Minibinder variants against a Bacteroidota Rrf2 family regulator

The target is an Rrf2 family transcriptional regulator from Bacteroidota, or possibly one domain of it.

Target sequence: MNNVQFATYLHILVLLELNEGSLLSSSYISESININAAIVRKAVGELRQAGLVESKEGKGGGTRLSKAAKEILLSDIYKVINGVSILGKTNSPNPKCPIGKQINSHIIHLYSETEKSLVNHLQKITLEEFAGQFI

Starting binder, 84 residues: GLLTAAELERRTRRRMREAHRFYEGKEEGYERRRAEAAARGDEERVAALEAEQARFLAKFQRFIRRVHREYKRLLAEAEERERQ

The two are predicted to dock like this:
Amino acid sequence: MNNVQFATYLHILVLLELNEGSLLSSSYISESININAAIVRKAVGELRQAGLVESKEGKGGGTRLSKAAKEILLSDIYKVINGVSILGKTNSPNPKCPIGKQINSHIIHLYSETEKSLVNHLQKITLEEFAGQFI
Amino acid sequence: GLLTAAELERRTRRRMREAHRFYEGKEEGYERRRAEAAARGDEERVAALEAEQARFLAKFQRFIRRVHREYKRLLAEAEERERQ
Repeated sequence: MNNVQFATYLHILVLLELNEGSLLSSSYISESININAAIVRKAVGELRQAGLVESKEGKGGGTRLSKAAKEILLSDIYKVINGVSILGKTNSPNPKCPIGKQINSHIIHLYSETEKSLVNHLQKITLEEFAGQFI
Repeated sequence: GLLTAAELERRTRRRMREAHRFYEGKEEGYERRRAEAAARGDEERVAALEAEQARFLAKFQRFIRRVHREYKRLLAEAEERERQ
């Protein structure tokens, strides 16, 4: 997992909440986060695909939240991150080794339980509550 | 008088849109001036413009936070009145 991806999504969503429904340009977001506008557009696309933001294209367009910040959980943001578990991929162990034959099923279970704890923690915090720290 | 929750939302959205139009105009100006200075090789002017732009962004974000904070406070009060 890219170590800045969650922070990038969260920063974007905080900006959108604090600007109360204004369509924010990639340029404004890019300047605030200090990242390339193309990276912002990619992140916005991923957030849109997850149903967290909506965008209008073209001149005068931009991005805003698709629902109230009190309805967005930090766990919703976490699940936008596609791919490998936060703890990473597993190896392809030697199947002739008794431990190697079994270890991935136990690792996958451990990863699943760890991720459940993470999600459980994040689901207790709304975007509205998190953004309130900047008021 | 006192605004309803719907009227407060509409007013705040208008204020935010107007503020962002102003921001976009200033941003375009900074981008143009930086590009002109860069084309001349005037590195000191480029750095000065970047610093000015950063200060403007900080000031703009402080203003936006104040508008948002006041809106949330007034909205809570309006919703309470509408329940009574």

The site covers the target's helix and loop residues from Glu17 to Ser32, plus Glu128, Phe134 and Ile135 near its C-terminus. The binder meets it with two helices. All structures and binding outcomes here are computed, and none has been measured. Each trial mutates the current lead, meaning the best binder so far.

1. Gln61Lys/His68Tyr changes the binder's second helix, where Gln61 hydrogen-bonds to target Ser32, and His68 bonds to the backbone of target Glu17 while resting against Leu18 and Ile135. Our model estimates that the pair greatly diminishes binding. The variant has no reliable pose, so the cause is unclear, although tyrosine may be too large for the histidine's niche.

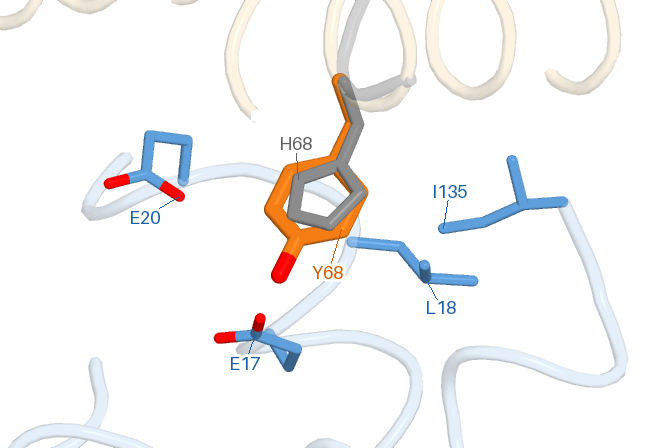
His68Tyr laid onto the earlier pose, with the old side chain gray, the new one orange, and target Glu17, Leu18, Glu20 and Ile135 blue. Dashes in these pictures mark polar contacts in a single prediction; a bond that most other predictions lack is treated as absent in the text.

2. Gln53Lys/Gln61Tyr/His68Asn replaces the same residues plus Gln53, which has no steady target contact. With the current lead as the baseline, predicted affinity falls sharply. The binder cannot be placed with confidence. Asparagine can hydrogen-bond, but may lack the packing surface that a histidine ring supplies.

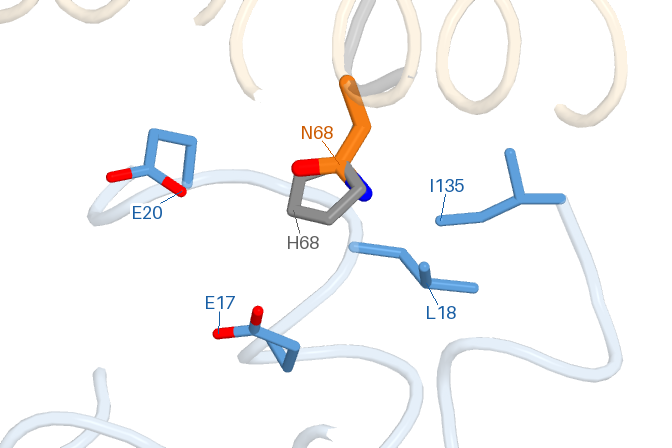
His68Asn laid onto the earlier pose, beside target Glu17, Leu18, Glu20 and Ile135.

3. Arg13Glu/Tyr23Glu alters the first helix, where Arg13 grazes target Glu20 and Tyr23 lies against target Tyr28. Compared with the current lead, it produces much looser modelled binding. No dependable pose emerges, but removing an aromatic contact and adding negative charge near an acidic site are both plausible costs.

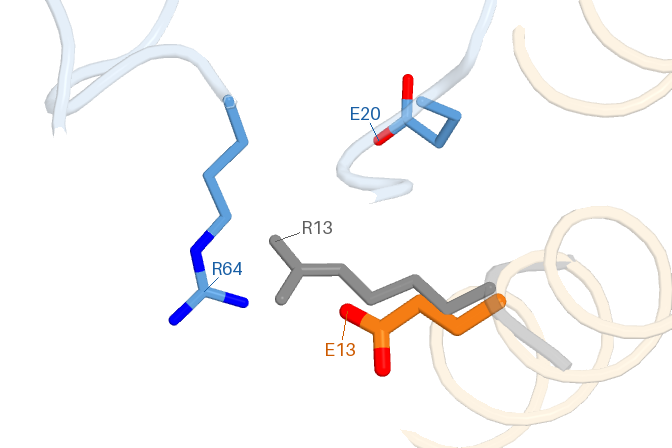
Arg13Glu laid onto the earlier pose, with target Glu20 and Arg64.

4. Ile64Arg/Arg69Trp/Lys72Asn replaces residues that respectively touch target Asn19, touch target Ile135, and form salt bridges with target Glu17 and Glu128. Its expected effect is to weaken binding greatly. The new contacts are uncertain, though asparagine has no charge with which to keep those salt bridges.

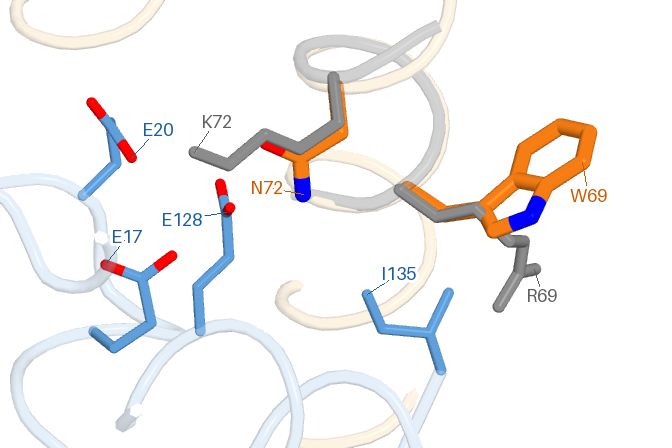
Lys72Asn and Arg69Trp laid onto the earlier pose, near target Glu17, Glu20, Glu128 and Ile135.

5. Arg69Val/Lys72Arg again changes the binder's partners for target Ile135 and for Glu17 and Glu128. The prediction on this target: probable impairment. There is no trustworthy pose to explain it. Position 72 stays positive, so the cost may lie in arginine's different shape or in valine's shorter reach.

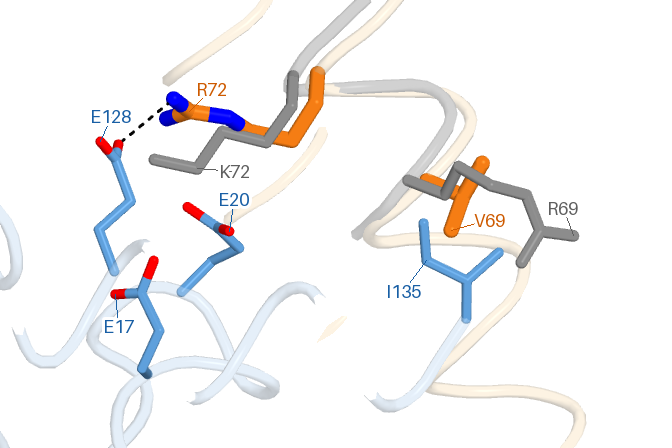
Lys72Arg and Arg69Val with target Glu17, Glu20, Glu128 and Ile135.

6. Leu57Phe/Tyr71Lys changes Leu57, which rests on target Tyr28 and Glu31, and Tyr71, which rests on target Glu20. Our model estimates that the pair boosts binding, and the variant becomes the current lead. Phe57 keeps the leucine's contacts and also reaches target Ser32, while Lys71 forms a salt bridge with Glu20. Broader packing, charge pairing or both may account for the gain. Binder His68 also gains a hydrogen bond to Glu20, and binder Gln61 loses its bond to Ser32.

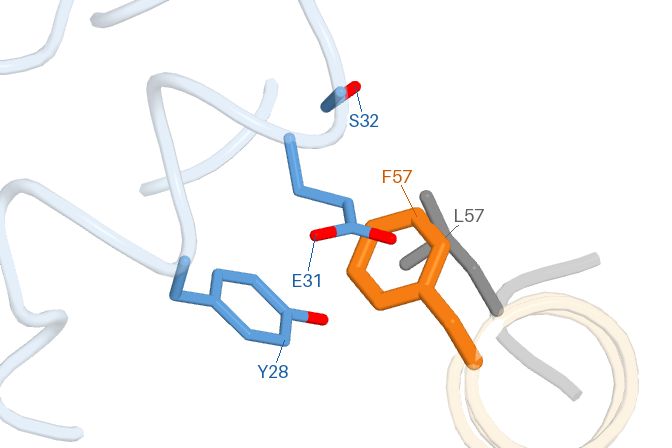
Leu57Phe with target Tyr28, Glu31 and Ser32.

7. Arg17Ala/Glu24Gln/Ile64Gln changes residues that respectively brush target Ser22, brush Ser25 and pack against Asn19. Relative to the current lead, it lowers predicted affinity. Gln64 hydrogen-bonds to target Asn19 and Tyr28, but binder Gln61 loses its own bond to Tyr28, and Gln24 has no steady contact. The new bonds may simply compete with an existing one.

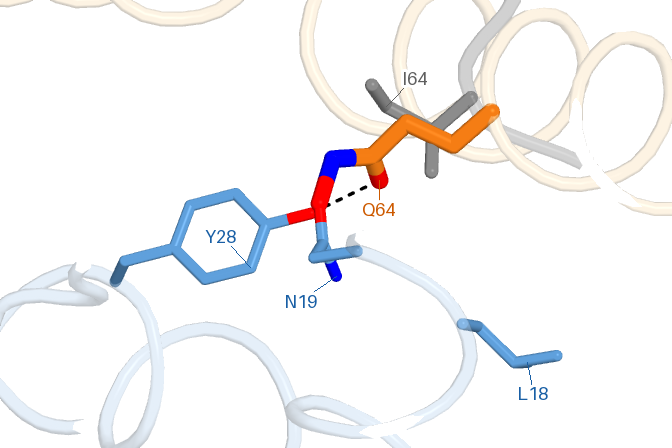
Ile64Gln with target Leu18, Asn19 and Tyr28.

8. Glu9Asp/Met16Tyr/Lys72Val alters Glu9, close to the like-charged target Glu20; Met16, against target Asn19 and Glu20; and Lys72, which now pairs with target Glu128 and touches Ile135. Computed binding is much looser than the current lead's. No pose is reliable, but valine cannot form a salt bridge, and a rigid ring may fit poorly where flexible methionine sat.

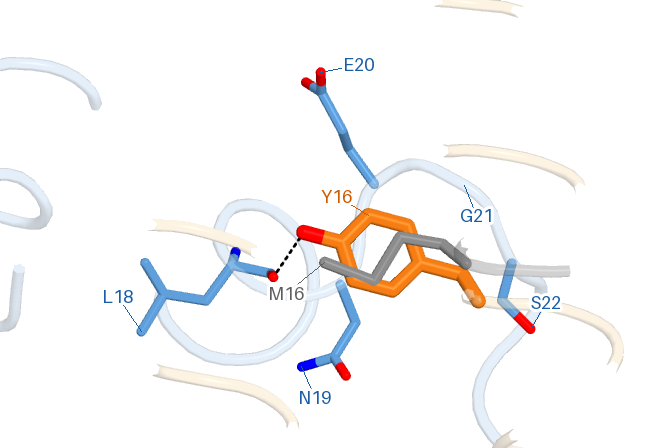
Met16Tyr with target Leu18 through Ser22.

9. Arg13His/Glu27His replaces Arg13, which only grazes target Glu20, and Glu27, now without a steady contact. Its predicted effect is to strengthen binding greatly, and both mutations join the current lead. His13 settles against target Glu20 and Gly21, and His27 against target Ser27. Between them, binder Arg17 meets target Ser22, while binder Tyr23 and Glu24 hydrogen-bond to target Glu31 and Ser25 respectively. Some other contacts with Glu20 go, but the compact rings seem to let the first helix seat better.

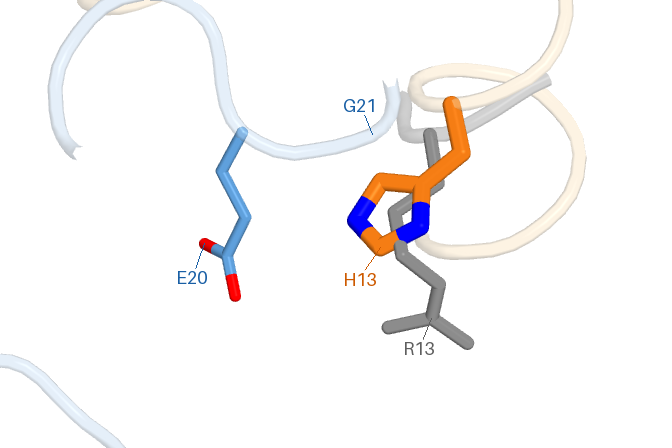
Arg13His with target Glu20 and Gly21.

10. Tyr23Phe/His68Arg changes Tyr23, which touches target Tyr28 and bonds to Glu31, and His68, nestled among target Glu17, Leu18 and Ile135. The computed verdict: probably weaker binding. Phe23 still meets Tyr28 but lacks the hydroxyl for Glu31, and Arg68 retains only Leu18. Either loss could be responsible.

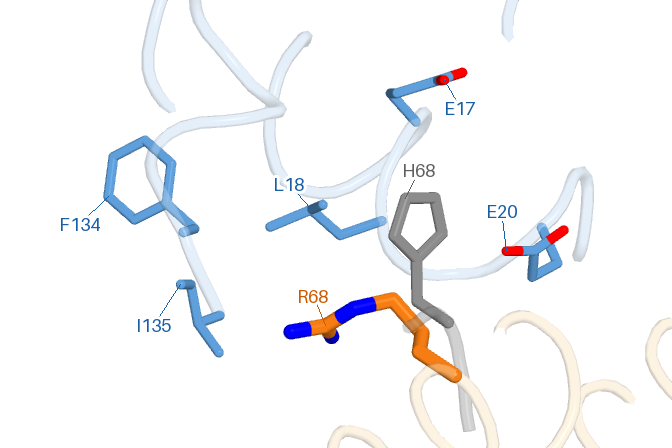
His68Arg with target Glu17, Leu18, Glu20, Phe134 and Ile135.

11. His20Tyr/His27Phe/Lys71Arg alters His20, which bonds to target Asn19 and touches Ser22, Leu24 and Tyr28, along with the binder's partners for target Ser27 and Glu20. Our model estimates a large drop in binding. The pose is too uncertain to show why, though the closely surrounded position 20 may have no room for tyrosine.

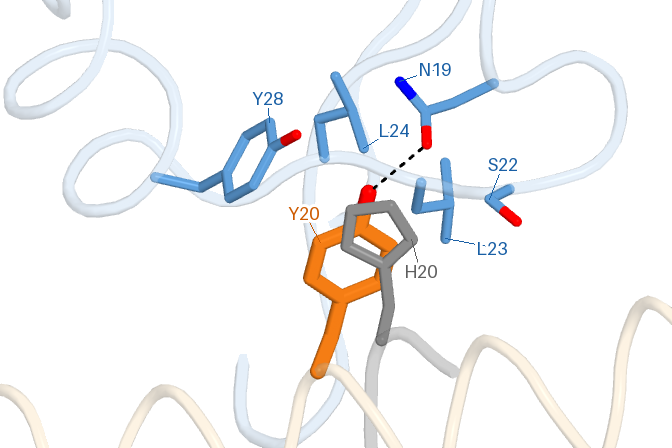
His20Tyr with target Asn19, Ser22, Leu23, Leu24 and Tyr28.

12. Glu24Asp/Val67Glu/His68Arg changes Glu24, bonded to target Ser25; Val67, which has no steady contact; and His68, against target Glu17, Leu18 and Ile135. With the current lead as the baseline, it lowers expected affinity. Asp24 keeps its bond, and Glu67 finds no steady partner. Arg68 touches Leu18 and bonds to the backbone of target Phe134, while binder Lys72 loses its salt bridge to Glu17. Poorer engagement of Glu17 may explain the decline.

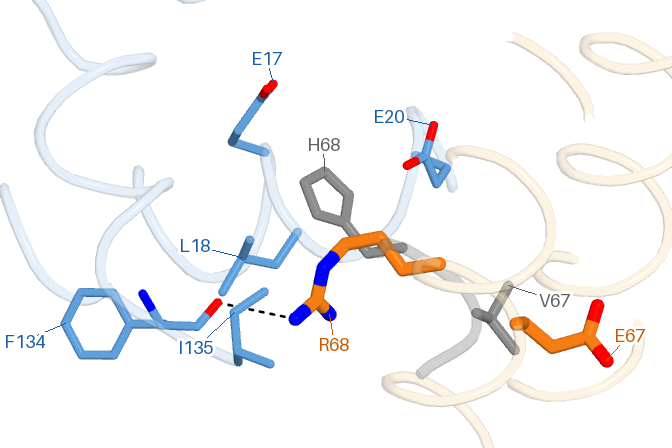
His68Arg and Val67Glu with target Glu17, Leu18, Glu20, Phe134 and Ile135.

13. His13Arg/Gln61Met/His68Glu replaces His13 on target Glu20 and Gly21, Gln61 with its bond to target Tyr28, and His68 in the same niche. Compared with the current lead, it produces far looser predicted binding. Arg13 only skims the target loop, Met61 touches Tyr28 without bonding, and Glu68 sits close to target Glu20. Charge repulsion probably adds to the lost contacts.

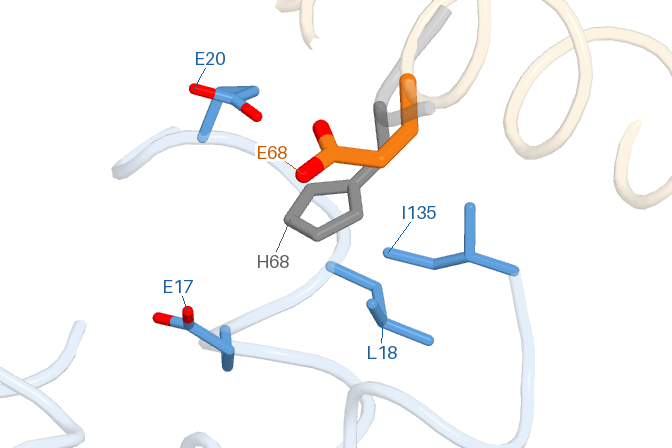
His68Glu with target Glu17, Leu18, Glu20 and Ile135.

14. Leu8Thr/Glu9Lys/Arg65Ile changes Leu8, which has no steady contact; Glu9, near target Glu20; and Arg65, against target Phe134. Its modelled effect is to strengthen binding, and the variant becomes the current lead. Ile65 rests against target Ile135, while neither Thr8 nor Lys9 holds a steady contact. Relief of the repulsion from Glu20 and the new hydrophobic pairing are both plausible contributors.

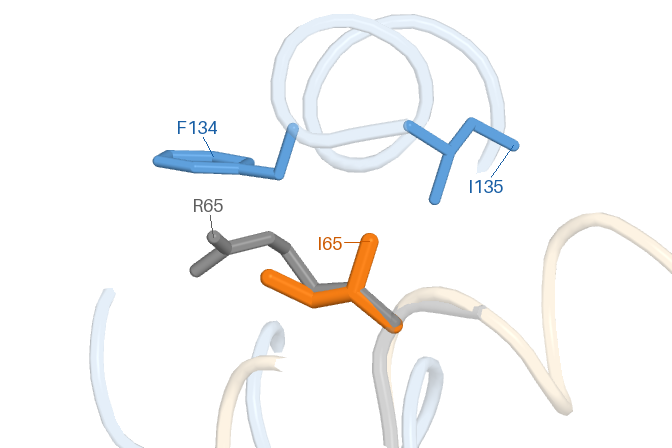
Arg65Ile with target Phe134 and Ile135.

15. Phe57Ile/Gln61Asp/His68Arg alters Phe57, spread over target Tyr28, Glu31 and Ser32; Gln61, bonded to and packed against Tyr28; and His68, on target Glu17, Leu18 and Ile135. The prediction: probable impairment, by a large margin. Ile57 reaches only Glu31, and Asp61 keeps the bond but not the packing. Arg68 leaves Ile135 and forms a salt bridge with Glu17 as binder Lys72 loses its own. That exchange likely does little to offset the lost cover over Tyr28.

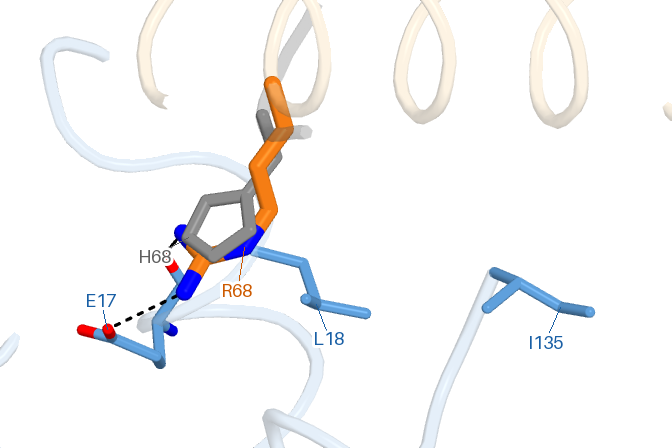
His68Arg with target Glu17, Leu18 and Ile135.

16. Met16Leu/Arg17Val/Phe60Asp changes Met16 on target Asn19 and Gly21, Arg17 on target Ser22, and Phe60 on target Tyr28. Against the current lead, computed affinity falls steeply. Leu16 shifts to target Glu20 and Val17 to Gly21, while Asp60 hydrogen-bonds to Tyr28. Binder His20 and Glu24 lose their bonds to target Asn19 and Ser25, suggesting that the first helix is unsettled as well as aromatic packing lost.

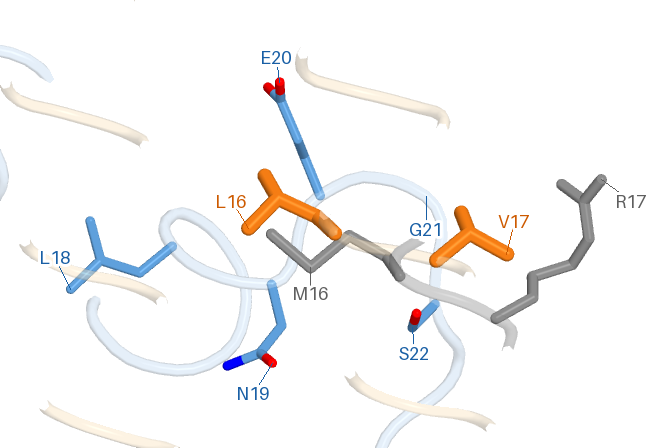
Met16Leu and Arg17Val with target Leu18 through Ser22.

The best design overall comes from trial 14 and carries Leu8Thr/Glu9Lys/Arg13His/Glu27His/Leu57Phe/Arg65Ile/Tyr71Lys. Its interface is modelled with confidence, and it is predicted to bind far better than the start.

Final sequence: GLLTAAETKRRTHRRMREAHRFYEGKHEGYERRRAEAAARGDEERVAALEAEQARFFAKFQRFIIRVHREKKRLLAEAEERERQ

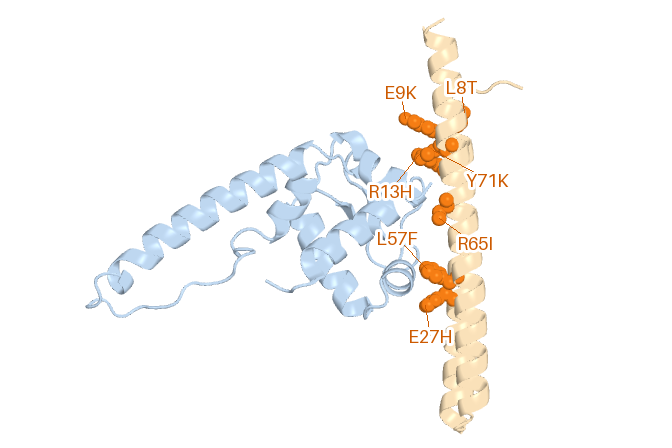
The final complex, with the target pale blue, the binder pale orange and side chains that differ from the start as orange spheres.

Because the mutations come in groups, preferences at single positions are inferences. The predictions favor surrounding target Tyr28 with aromatic binder residues, namely Tyr23, Phe57 and Phe60, supported by a hydrogen bond from Gln61. Along the target stretch from Asn19 to Ser27, they favor histidines at binder positions 13, 20 and 27, long flexible side chains at 16 and 17, and a hydrogen-bonding acid at 24.

Further along the second helix, they favor hydrophobic Ile65 against target Ile135, a compact His68 ring among target Glu17, Leu18 and Ile135, and lysines at 71 and 72 to pair with target Glu20, Glu17 and Glu128. They disfavor acidic side chains near target Glu20, smaller replacements for the rings around Tyr28, and every tested combination that replaces binder His68 or Lys72.